# Nucleotidyl Transferase Domain-Containing Protein and a Nanobody: A Worked Example in Binder Design

The target is a nucleotidyl transferase domain-containing protein from Pseudomonadota, and the binder is a nanobody; residues are numbered sequentially along each chain shown.

Target sequence: MKVKTALILCAGLGKRLNPLTLEKPKPLLELNNTTLLENTINLIKKLGIKKIFLNTFHLKDQISDYLKKKKFDISIDIISDGHEILDTGGGIRNMINNSKEKDFLIFNPDTIWDSNYLKSIKQMNEFFENNNIKNILLVVNKKLSFDKKLKGDFNLKKNLLSRNTENEYIYTGCQIFSKDLLNNNQKKIFSVTEIWNELIAKNSLFGFDSSSKFYHLTDLEIYNKLLKDY

Starting nanobody sequence: QVKLEESGGGLVQAGRSLRLSCAASEHLSSFLQMGWFRQAPGKERESVAVIDIDDGDTSYADSVKGRFTISRDNAKKTLYLQMNSLKPEDTAVYYCAAVPRRKPGRLSWGQGTQVTVSS

Predicted complex (target, then binder):
């Protein structure tokens, strides 16, 4: 893969898992004795990526302490979002500003990443490289979601994403993102969805169907079900 | 730094009610979230209730849903926990906690107040 650097989004408040996440950052929640963050890091390592940036805000000292103790065999730089909530787009820009790379693989750790995603992410990257595109989102049909309450984010036709009144595909939390997508957005605080909306309007938001069972740690109810069933 | 002081604990019979207070040294708008935790002897500390300061959204542990209510009074800089229909398993030291808006790296904690529920 030509992409050499991954970003992990660890700055969220995790409010839908409250009261649990008041004391513990969501990426450090565990399933089967493994944190969501470790699952994400392990998948990134299996992709052959050697460099990770992750951002922090909520309970950031716990994340840094965890990484010091675990000593993962991969380069990880912690980028603080500072004193304000930057949102997803602001966090991505802040991390990218610390790199000379052009293209990044981005992960939301809220998805329970496993080896079933390895093939899909590699194929998505091949599509990205072969078509010389600047973005692509890994999506999954909502029928494959463990959480049946999740509504679709997009529809997918020939690797192009759009929105209608009824949407069949969920964004998995994994995307390839070119720093060039930031050229026309100078905001410090913004959602990455602003960039996606611009790309949809230009008929240029790309998607790749993962076809994998999708487990997302949505809220406390789902977490309790996963603790019993996963 | 931020100071949080709990009060209102004590000995109470099962089935009765108690209200805990947490006085903050700063305006509550200086926090992102505030909450109540409890620790029974020999057990790990557990989260009980959380309130988001900006939108007022509340969340509760399953063990206390329908019995406990978190609330606040911004003018008094005070967080409350109303505990109704108390059970012996609610016996614990109760702690107030808050996430500072400008330094969200870790929680600020109170020193705790004992609640003992006799049956």
């Amino acid at each position: 893969m030509k992409v050499k650097t991954a970003l992990i989004l660890c700055a969220g408040l995790g409010k839908r898992l409250n009261p649990l996440t008041l004391e513990k950052p969501k990426p450090l929640l565990e399933l089967n004795n493994t944190t969501l963050l470790e699952n994400t890091i392990n998948l990134i390592k299996k992709l052959g990526i050697k460099k990770i940036f992750l951002n922090t805000f909520h309970l950031k000292d716990q994340i840094s302490d965890y990484l010091k103790k675990k000593k993962f065999d991969i380069s990880i730089d912690i980028i603080s979002d500072g004193h304000e909530i930057l949102d997803t787009g602001g966090g991505i820009r802040n991390m990218i500003n610390n790199s000379k790379e052009k293209d990044f693989l981005i992960f939301n750790p809220d998805t329970i990443w496993d080896s079933n995603y390895l093939k899909s992410i590699k194929q998505m990257n091949e599509f990205f490289e072969n078509n010389n595109i600047k973005n692509i989102l890994l999506v999954v049909n909502k029928k494959l979601s463990f959480d049946k309450k999740l509504k679709g984010d997009f529809n997918l036709k020939k690797n192009l994403l759009s929105r209608n009144t009824e949407n069949e595909y969920i964004y998995t939390g994994c995307q390839i993102f070119s720093k060039d997508l930031l050229n026309n957005n100078q905001k410090k605080i913004f959602s990455v969805t602003e960039i996606w909306n611009e790309l949809i309007a230009k008929n240029s938001l790309f998607g790749f169907d993962s076809s994998s069972k999708f487990y997302h740690l949505t809220d406390l109810e789902i977490y309790n079900k996963l603790l019993k069933d996963y | 730094q931020v100071k949080l002081e709990e009060s209102g604990g004590g000995l109470v019979q099962a089935g009765r009610s108690l209200r805990l207070s947490c006085a903050a040294s700063e305006h509550l708008s200086s926090f992102l979230q505030m909450g109540w935790f409890r620790q029974a002897p020999g057990k790990e500390r557990e989260s009980v209730a959380v309130i988001d300061i900006d939108d007022g959204d509340t969340s509760y542990a399953d063990s206390v849903k329908g019995r406990f209510t978190i609330s606040r009074d911004n003018a008094k800089k005070t967080l409350y926990l109303q505990m109704n229909s108390l059970k012996p398993e609610d016996t614990a030291v109760y702690y107030c906690a808050a996430v500072p808006r400008r330094k969200p790296g870790r929680l600020s904690w109170g020193q705790g107040t004992q609640v003992t529920v006799s049956s």

Every structure and every outcome described here is computed, not measured.

## D52Y

The D52Y mutation is predicted to compromise affinity for the target. Residue 52 lies in CDR2 of the nanobody, and the change replaces a small, negatively charged aspartate with a large, aromatic tyrosine. Neither the starting design nor the variant has a pose reliable enough to assign contacts to this position, so the contacts cannot explain the result. The starting design remains the incumbent, with Asp52 in place.

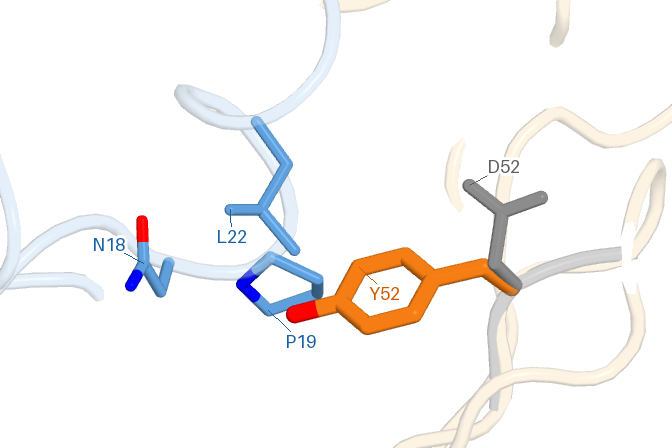
Close-up of D52Y, with the old side chain in gray, the new one in orange and target residues Asn18, Pro19 and Leu22 in blue; the old binder is laid onto the new pose. In every panel, a dashed line is a polar contact in that particular model; only those that persist from model to model count as bonds in the text.

## L32G

In the L32G variant, modelled recognition of the target is poorer. Residue 32 belongs to CDR1, and the mutation removes the whole nonpolar leucine side chain. Again, both poses are too uncertain to show what the residue does before or after. Glycine can offer no side-chain contact and makes a loop more flexible, but whether either property matters here remains open. The starting design is still the incumbent.

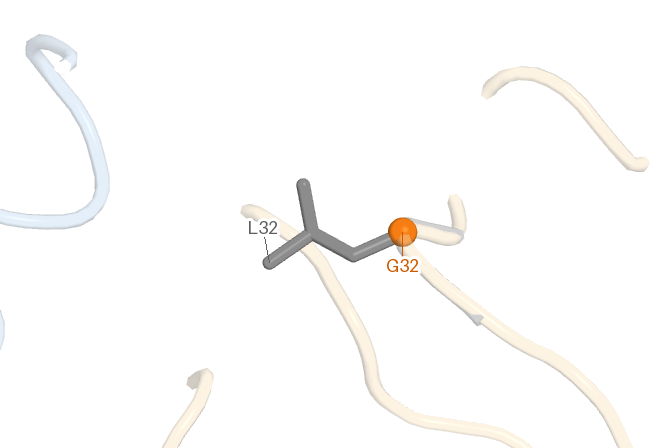
Close-up of L32G, with the old binder laid onto the new pose and no target residue close enough to be drawn.

## Q33R/R102Q/P104T

There is reason to expect that Q33R/R102Q/P104T makes binding to the target stronger, at least as modelled. The starting pose is unsettled, but the variant's can be read. In CDR1, the Arg33 side chain hydrogen-bonds to the backbone of target Leu13 and Thr21 and to target Asn18 and His58, while also lying against Leu22 and His58. In CDR3, the Thr104 side chain hydrogen-bonds to the backbone of target Phe57 and rests on that residue; its own backbone pairs with that of Leu59. Gln102 makes only a slight contact with target His83.

Arginine's several hydrogen-bonding groups probably suit this polar pocket, but the three mutations come together and cannot be credited separately. The variant becomes the incumbent.

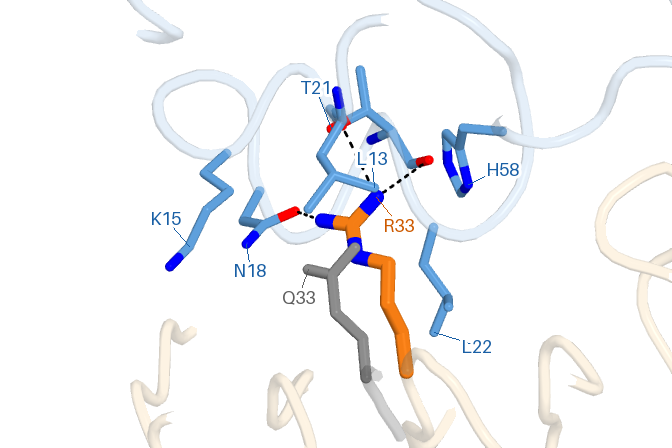
Close-up of Q33R beside target residues Leu13, Lys15, Asn18, Thr21, Leu22 and His58.

## D52E/T104V/G105S

My guess, from the predictions, is that D52E/T104V/G105S leaves binding about unchanged. In the incumbent, Asp52 forms a salt bridge with target Lys15 and a hydrogen bond with target Asn18. Glu52 keeps the hydrogen bond and stays against Lys15, but the salt bridge is no longer seen, nor is the one between binder Asp57 and Lys15. Val104 retains the contact with target Phe57 and the backbone pairing with Leu59, yet loses threonine's side-chain hydrogen bond. Ser105 adds a backbone hydrogen bond with target Lys60 to the existing one with Asp61, and touches Lys60 as well.

These gains and losses may roughly cancel. The incumbent stays, with Asp52, Thr104 and Gly105.

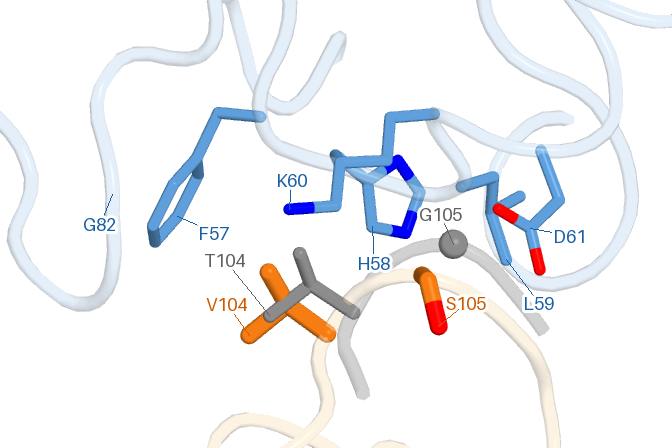
Close-up of T104V and G105S beside target residues Phe57, His58, Leu59, Lys60, Asp61 and Gly82.

## R33E/V99R/Q102S

The R33E/V99R/Q102S mutation set is predicted to compromise affinity for the target severely. Arg33 is the incumbent's most richly connected residue of the three, bonded to target Leu13, Asn18, Thr21 and His58. Val99 grazes target Leu22, His58 and Leu59, and Gln102 lightly meets His83. None of these contacts can be confirmed in the variant, whose pose is unreliable.

Glutamate reverses the charge at position 33 and cannot replace arginine as a hydrogen-bond donor, a plausible source of trouble. Still, Arg99 and Ser102 arrive at the same time, so the blame is shared. The incumbent is unchanged.

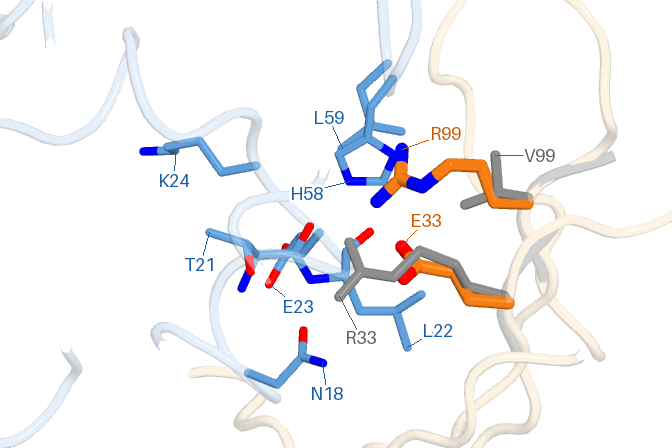
Close-up of R33E and V99R near target residues Asn18, Thr21, Leu22, Glu23, Lys24, His58 and Leu59, with the variant laid onto the earlier design's pose.

## R33L/G105S

In the R33L/G105S variant, predicted recognition of the target is far poorer. Leucine can fill space beside target Leu22, but it has neither the charge nor the hydrogen-bonding groups with which Arg33 engages Leu13, Asn18, Thr21 and His58. At position 105, the incumbent's glycine offers a backbone hydrogen bond to target Asp61. The variant yields no dependable contacts at either site.

Ser105 also occurs in the earlier variant that holds level, so the loss of Arg33 is the likelier cause, though not a proven one. The incumbent keeps Arg33 and Gly105.

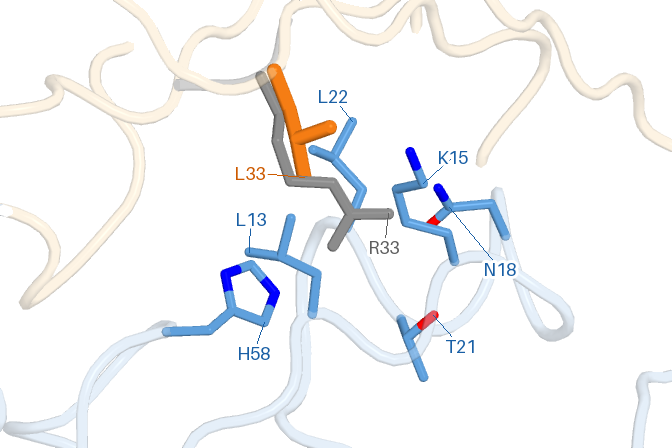
Close-up of R33L beside target residues Leu13, Lys15, Asn18, Thr21, Leu22 and His58.

## R33K/S59N/Q102K

There is reason to expect that R33K/S59N/Q102K makes binding to the target much weaker, according to the model. Lysine preserves the positive charge at position 33 but has fewer hydrogen-bonding groups than arginine. If this mutation drives the decline, charge alone is not enough there. The other two changes cloud the picture: Ser59, in CDR2, rests against target Asn18 in the incumbent, and Gln102 lies near His83. The variant's contacts are unresolved at all three positions, and the incumbent stands.

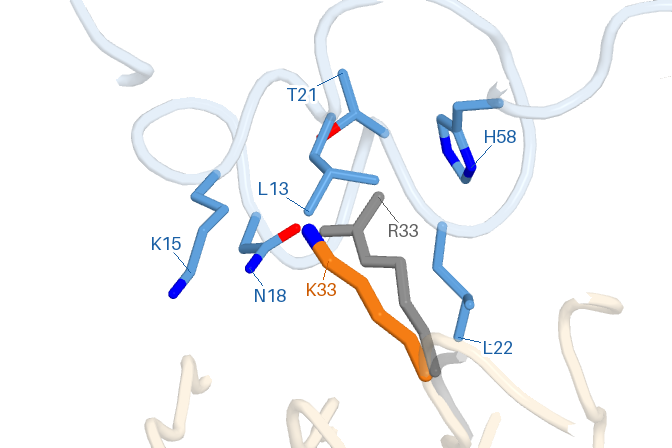
Close-up of R33K near target residues Leu13, Lys15, Asn18, Thr21, Leu22 and His58, with the variant laid onto the earlier design's pose.

## L107I

My guess, again from the predictions, is that L107I weakens binding greatly. Leu107, in CDR3, sits against target Leu22 and Glu23. Isoleucine is equally nonpolar and has the same number of atoms, differing only in where its side chain branches. Because this mutation is made alone, the predicted loss belongs to it, and it suggests that side-chain shape matters here as well as greasiness. The variant's own pose is too doubtful to show how the fit fails. Leu107 stays in the incumbent.

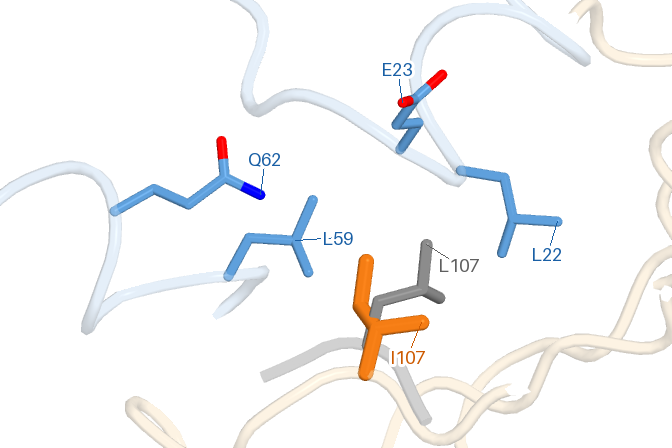
Close-up of L107I near target residues Leu22, Glu23, Leu59 and Gln62, with the variant laid onto the earlier design's pose.

## V50I

The V50I mutation is predicted to compromise affinity for the target, and by a large margin. Val50, in CDR2, nestles against target Asn18, Pro19 and Leu22. Isoleucine is just one carbon larger and no less nonpolar, so a likely explanation is that the site has little room to spare. The variant's uncertain pose neither confirms nor excludes a clash. As the sole change, V50I accounts for the result, and the incumbent retains Val50.

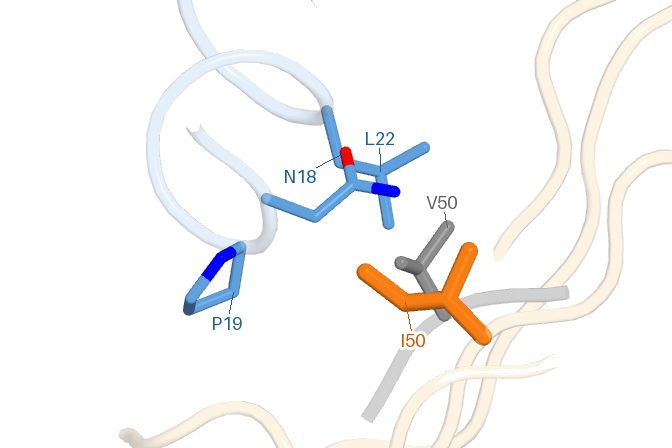
Close-up of V50I beside target residues Asn18, Pro19 and Leu22.

## L32K/G105M

In the L32K/G105M variant, modelled recognition of the target is far poorer. Leu32 of the incumbent leans on target Leu13 and Phe57, a nonpolar setting in which lysine's charge is probably unwelcome. Gly105 forms its backbone hydrogen bond with target Asp61, and methionine puts a long side chain at that point. No trustworthy contact survives for either residue, and the pair cannot be separated. The incumbent continues with Leu32 and Gly105.

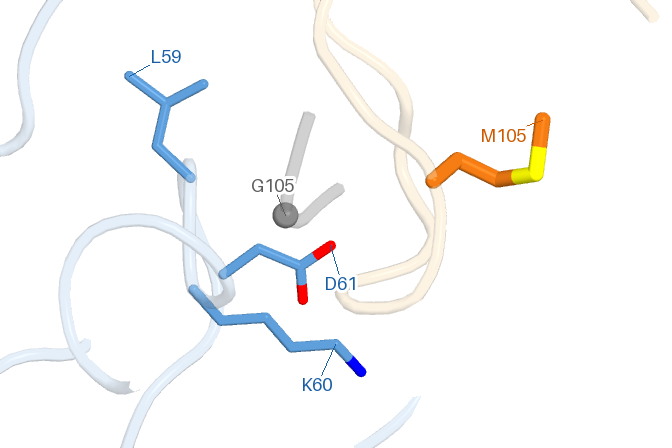
Close-up of G105M near target residues Leu59, Lys60 and Asp61, with the variant laid onto the earlier design's pose.

## G105H

There is reason to expect that G105H makes binding to the target weaker, on the model's evidence. Here position 105 changes alone, so the decline can be assigned to it. Glycine's contribution is the backbone hydrogen bond with target Asp61; histidine brings a bulky ring that may hinder so close an approach. The variant's pose is not firm enough to test the idea. Gly105 remains in the incumbent.

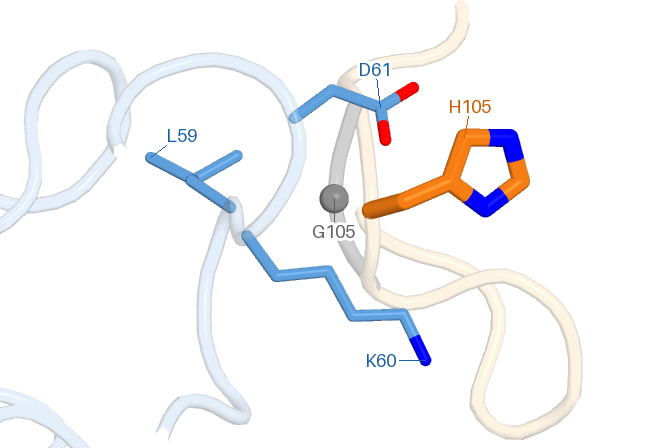
Close-up of G105H beside target residues Leu59, Lys60 and Asp61.

## D52E

My guess is that D52E strengthens binding, as the predictions have it. Glutamate retains aspartate's negative charge on a longer side chain. It still lies against target Lys15 and hydrogen-bonds to Asn18, although the salt bridge with Lys15 disappears from the model, as does that of binder Asp57. Arg33 also loses its hydrogen bond to Asn18, while Gly105 gains a backbone hydrogen bond with target Lys60.

On balance, these contacts do not clearly explain the improvement. The mutation is made alone, however, so the gain is its own. The variant with Glu52 becomes the incumbent.

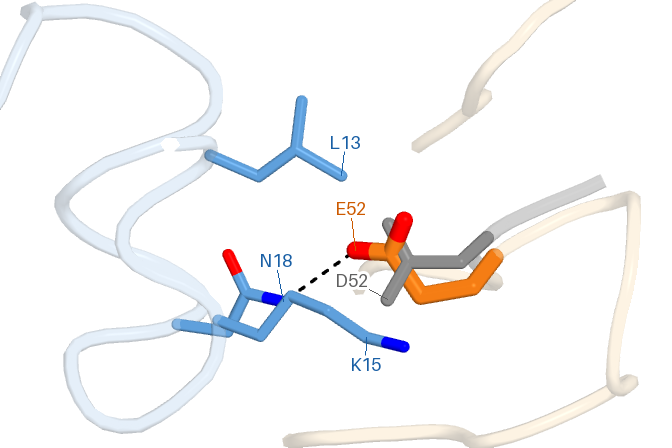
Close-up of D52E beside target residues Leu13, Lys15 and Asn18.

## R33N/G35K/R101V

The R33N/G35K/R101V mutation set is predicted to compromise affinity for the target severely. In the new incumbent, Arg33 still hydrogen-bonds to the backbone of target Leu13 and Thr21 and to His58. Asparagine is polar but shorter and uncharged, so it probably cannot cover the same partners. Gly35 comes close to target Leu22, where lysine adds both bulk and charge, and Arg101 only brushes His83. The variant's contacts are indeterminate, and the three effects remain entangled. The incumbent is retained.

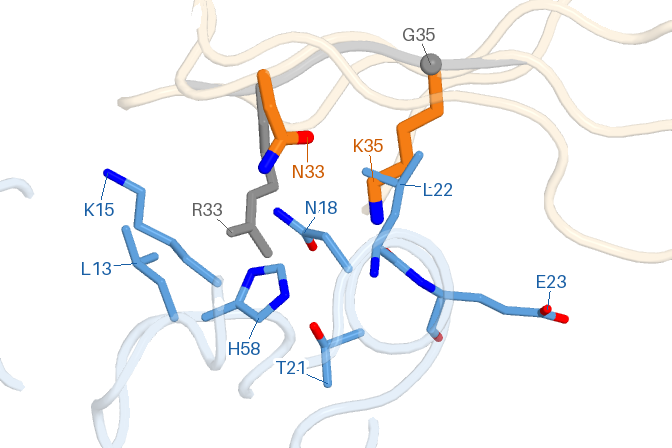
Close-up of R33N and G35K near target residues Leu13, Lys15, Asn18, Thr21, Leu22, Glu23 and His58, with the variant laid onto the earlier design's pose.

## R33I/G105Y

In the R33I/G105Y variant, predicted recognition of the target is far poorer. Isoleucine, like leucine, cannot supply the hydrogen bonds that Arg33 makes to target Leu13, Thr21 and His58. Tyrosine puts a large ring where Gly105 pairs its backbone with target Lys60 and Asp61. Either change could plausibly do harm, and the unreliable pose does not say which dominates. The incumbent keeps both original residues.

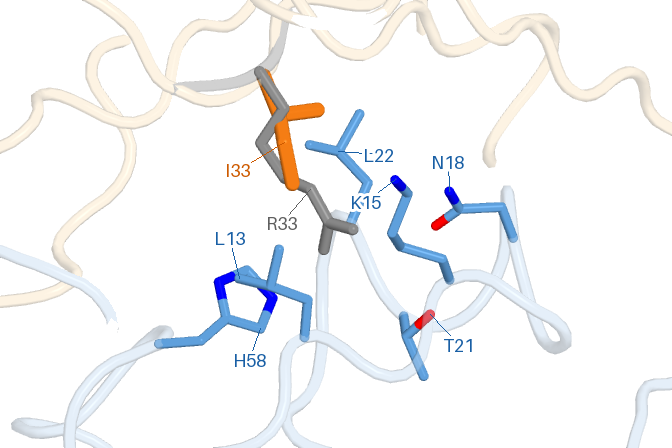
Close-up of R33I near target residues Leu13, Lys15, Asn18, Thr21, Leu22 and His58, with the variant laid onto the earlier design's pose.

## I53G/V99L

There is reason to expect that I53G/V99L makes binding to the target much stronger, in the model's estimate. Residue 53, in CDR2, has no steady contact with the target before or after. At position 99, valine skims target Leu22 and His58, whereas the slightly larger leucine skims His58 and Leu59. Elsewhere, Arg33 regains its hydrogen bond to target Asn18, and binder Arg45 loses a salt bridge with Glu23.

Such modest shifts do not account for so large a gain, and the two mutations are not tested apart. The variant becomes the incumbent.

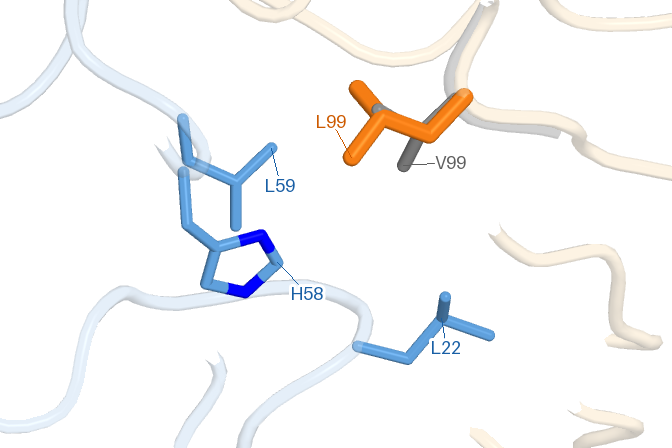
Close-up of V99L beside target residues Leu22, His58 and Leu59.

## The Final Design

This last incumbent is the best design overall, predicted to be far better than the starting one. It carries Q33R, D52E, I53G, V99L, R102Q and P104T.

Final nanobody sequence: QVKLEESGGGLVQAGRSLRLSCAASEHLSSFLRMGWFRQAPGKERESVAVIEGDDGDTSYADSVKGRFTISRDNAKKTLYLQMNSLKPEDTAVYYCAALPRQKTGRLSWGQGTQVTVSS

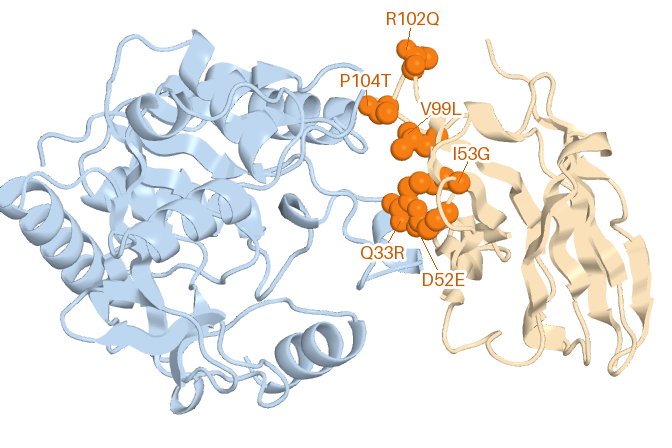
The whole final complex, with the target in pale blue, the binder in pale orange and the side chains that differ from the start shown as orange spheres.

## What This Target Wants from a Binder

The predictions favor arginine at binder position 33, where it reaches target Leu13, Asn18, Thr21 and His58. Glutamate, leucine, lysine, asparagine and isoleucine all fare far worse, but always alongside other mutations, so the preference is strong rather than proven.

Around target Leu22, they favor compact, nonpolar side chains of exact shape: Val50 and Leu107, since isoleucine alone is costly at either position. Leu32, beside Phe57, also looks best left nonpolar. Its replacement by glycine scores worse in the starting design, and lysine does so in company with G105M.

Near target Lys15, a negative charge suits position 52. Glutamate is preferred to aspartate when tested alone, and tyrosine is disfavored in the starting design. Asp55 adds a salt bridge to the same lysine in the final model.

In CDR3, Thr104 engages Phe57 and Leu59, though valine is tolerated within a variant that holds level. Position 105 pairs its backbone with Lys60 and Asp61 and seems to want a small residue: histidine alone is harmful, methionine and tyrosine appear only in failing combinations, and serine's record is mixed. Arg106 complements the charge of Asp61. Leucine at 99 and glycine at 53 are favored only as a pair.

The predictions therefore advise against giving up Arg33, enlarging Val50, reshaping Leu107 or placing bulk at position 105.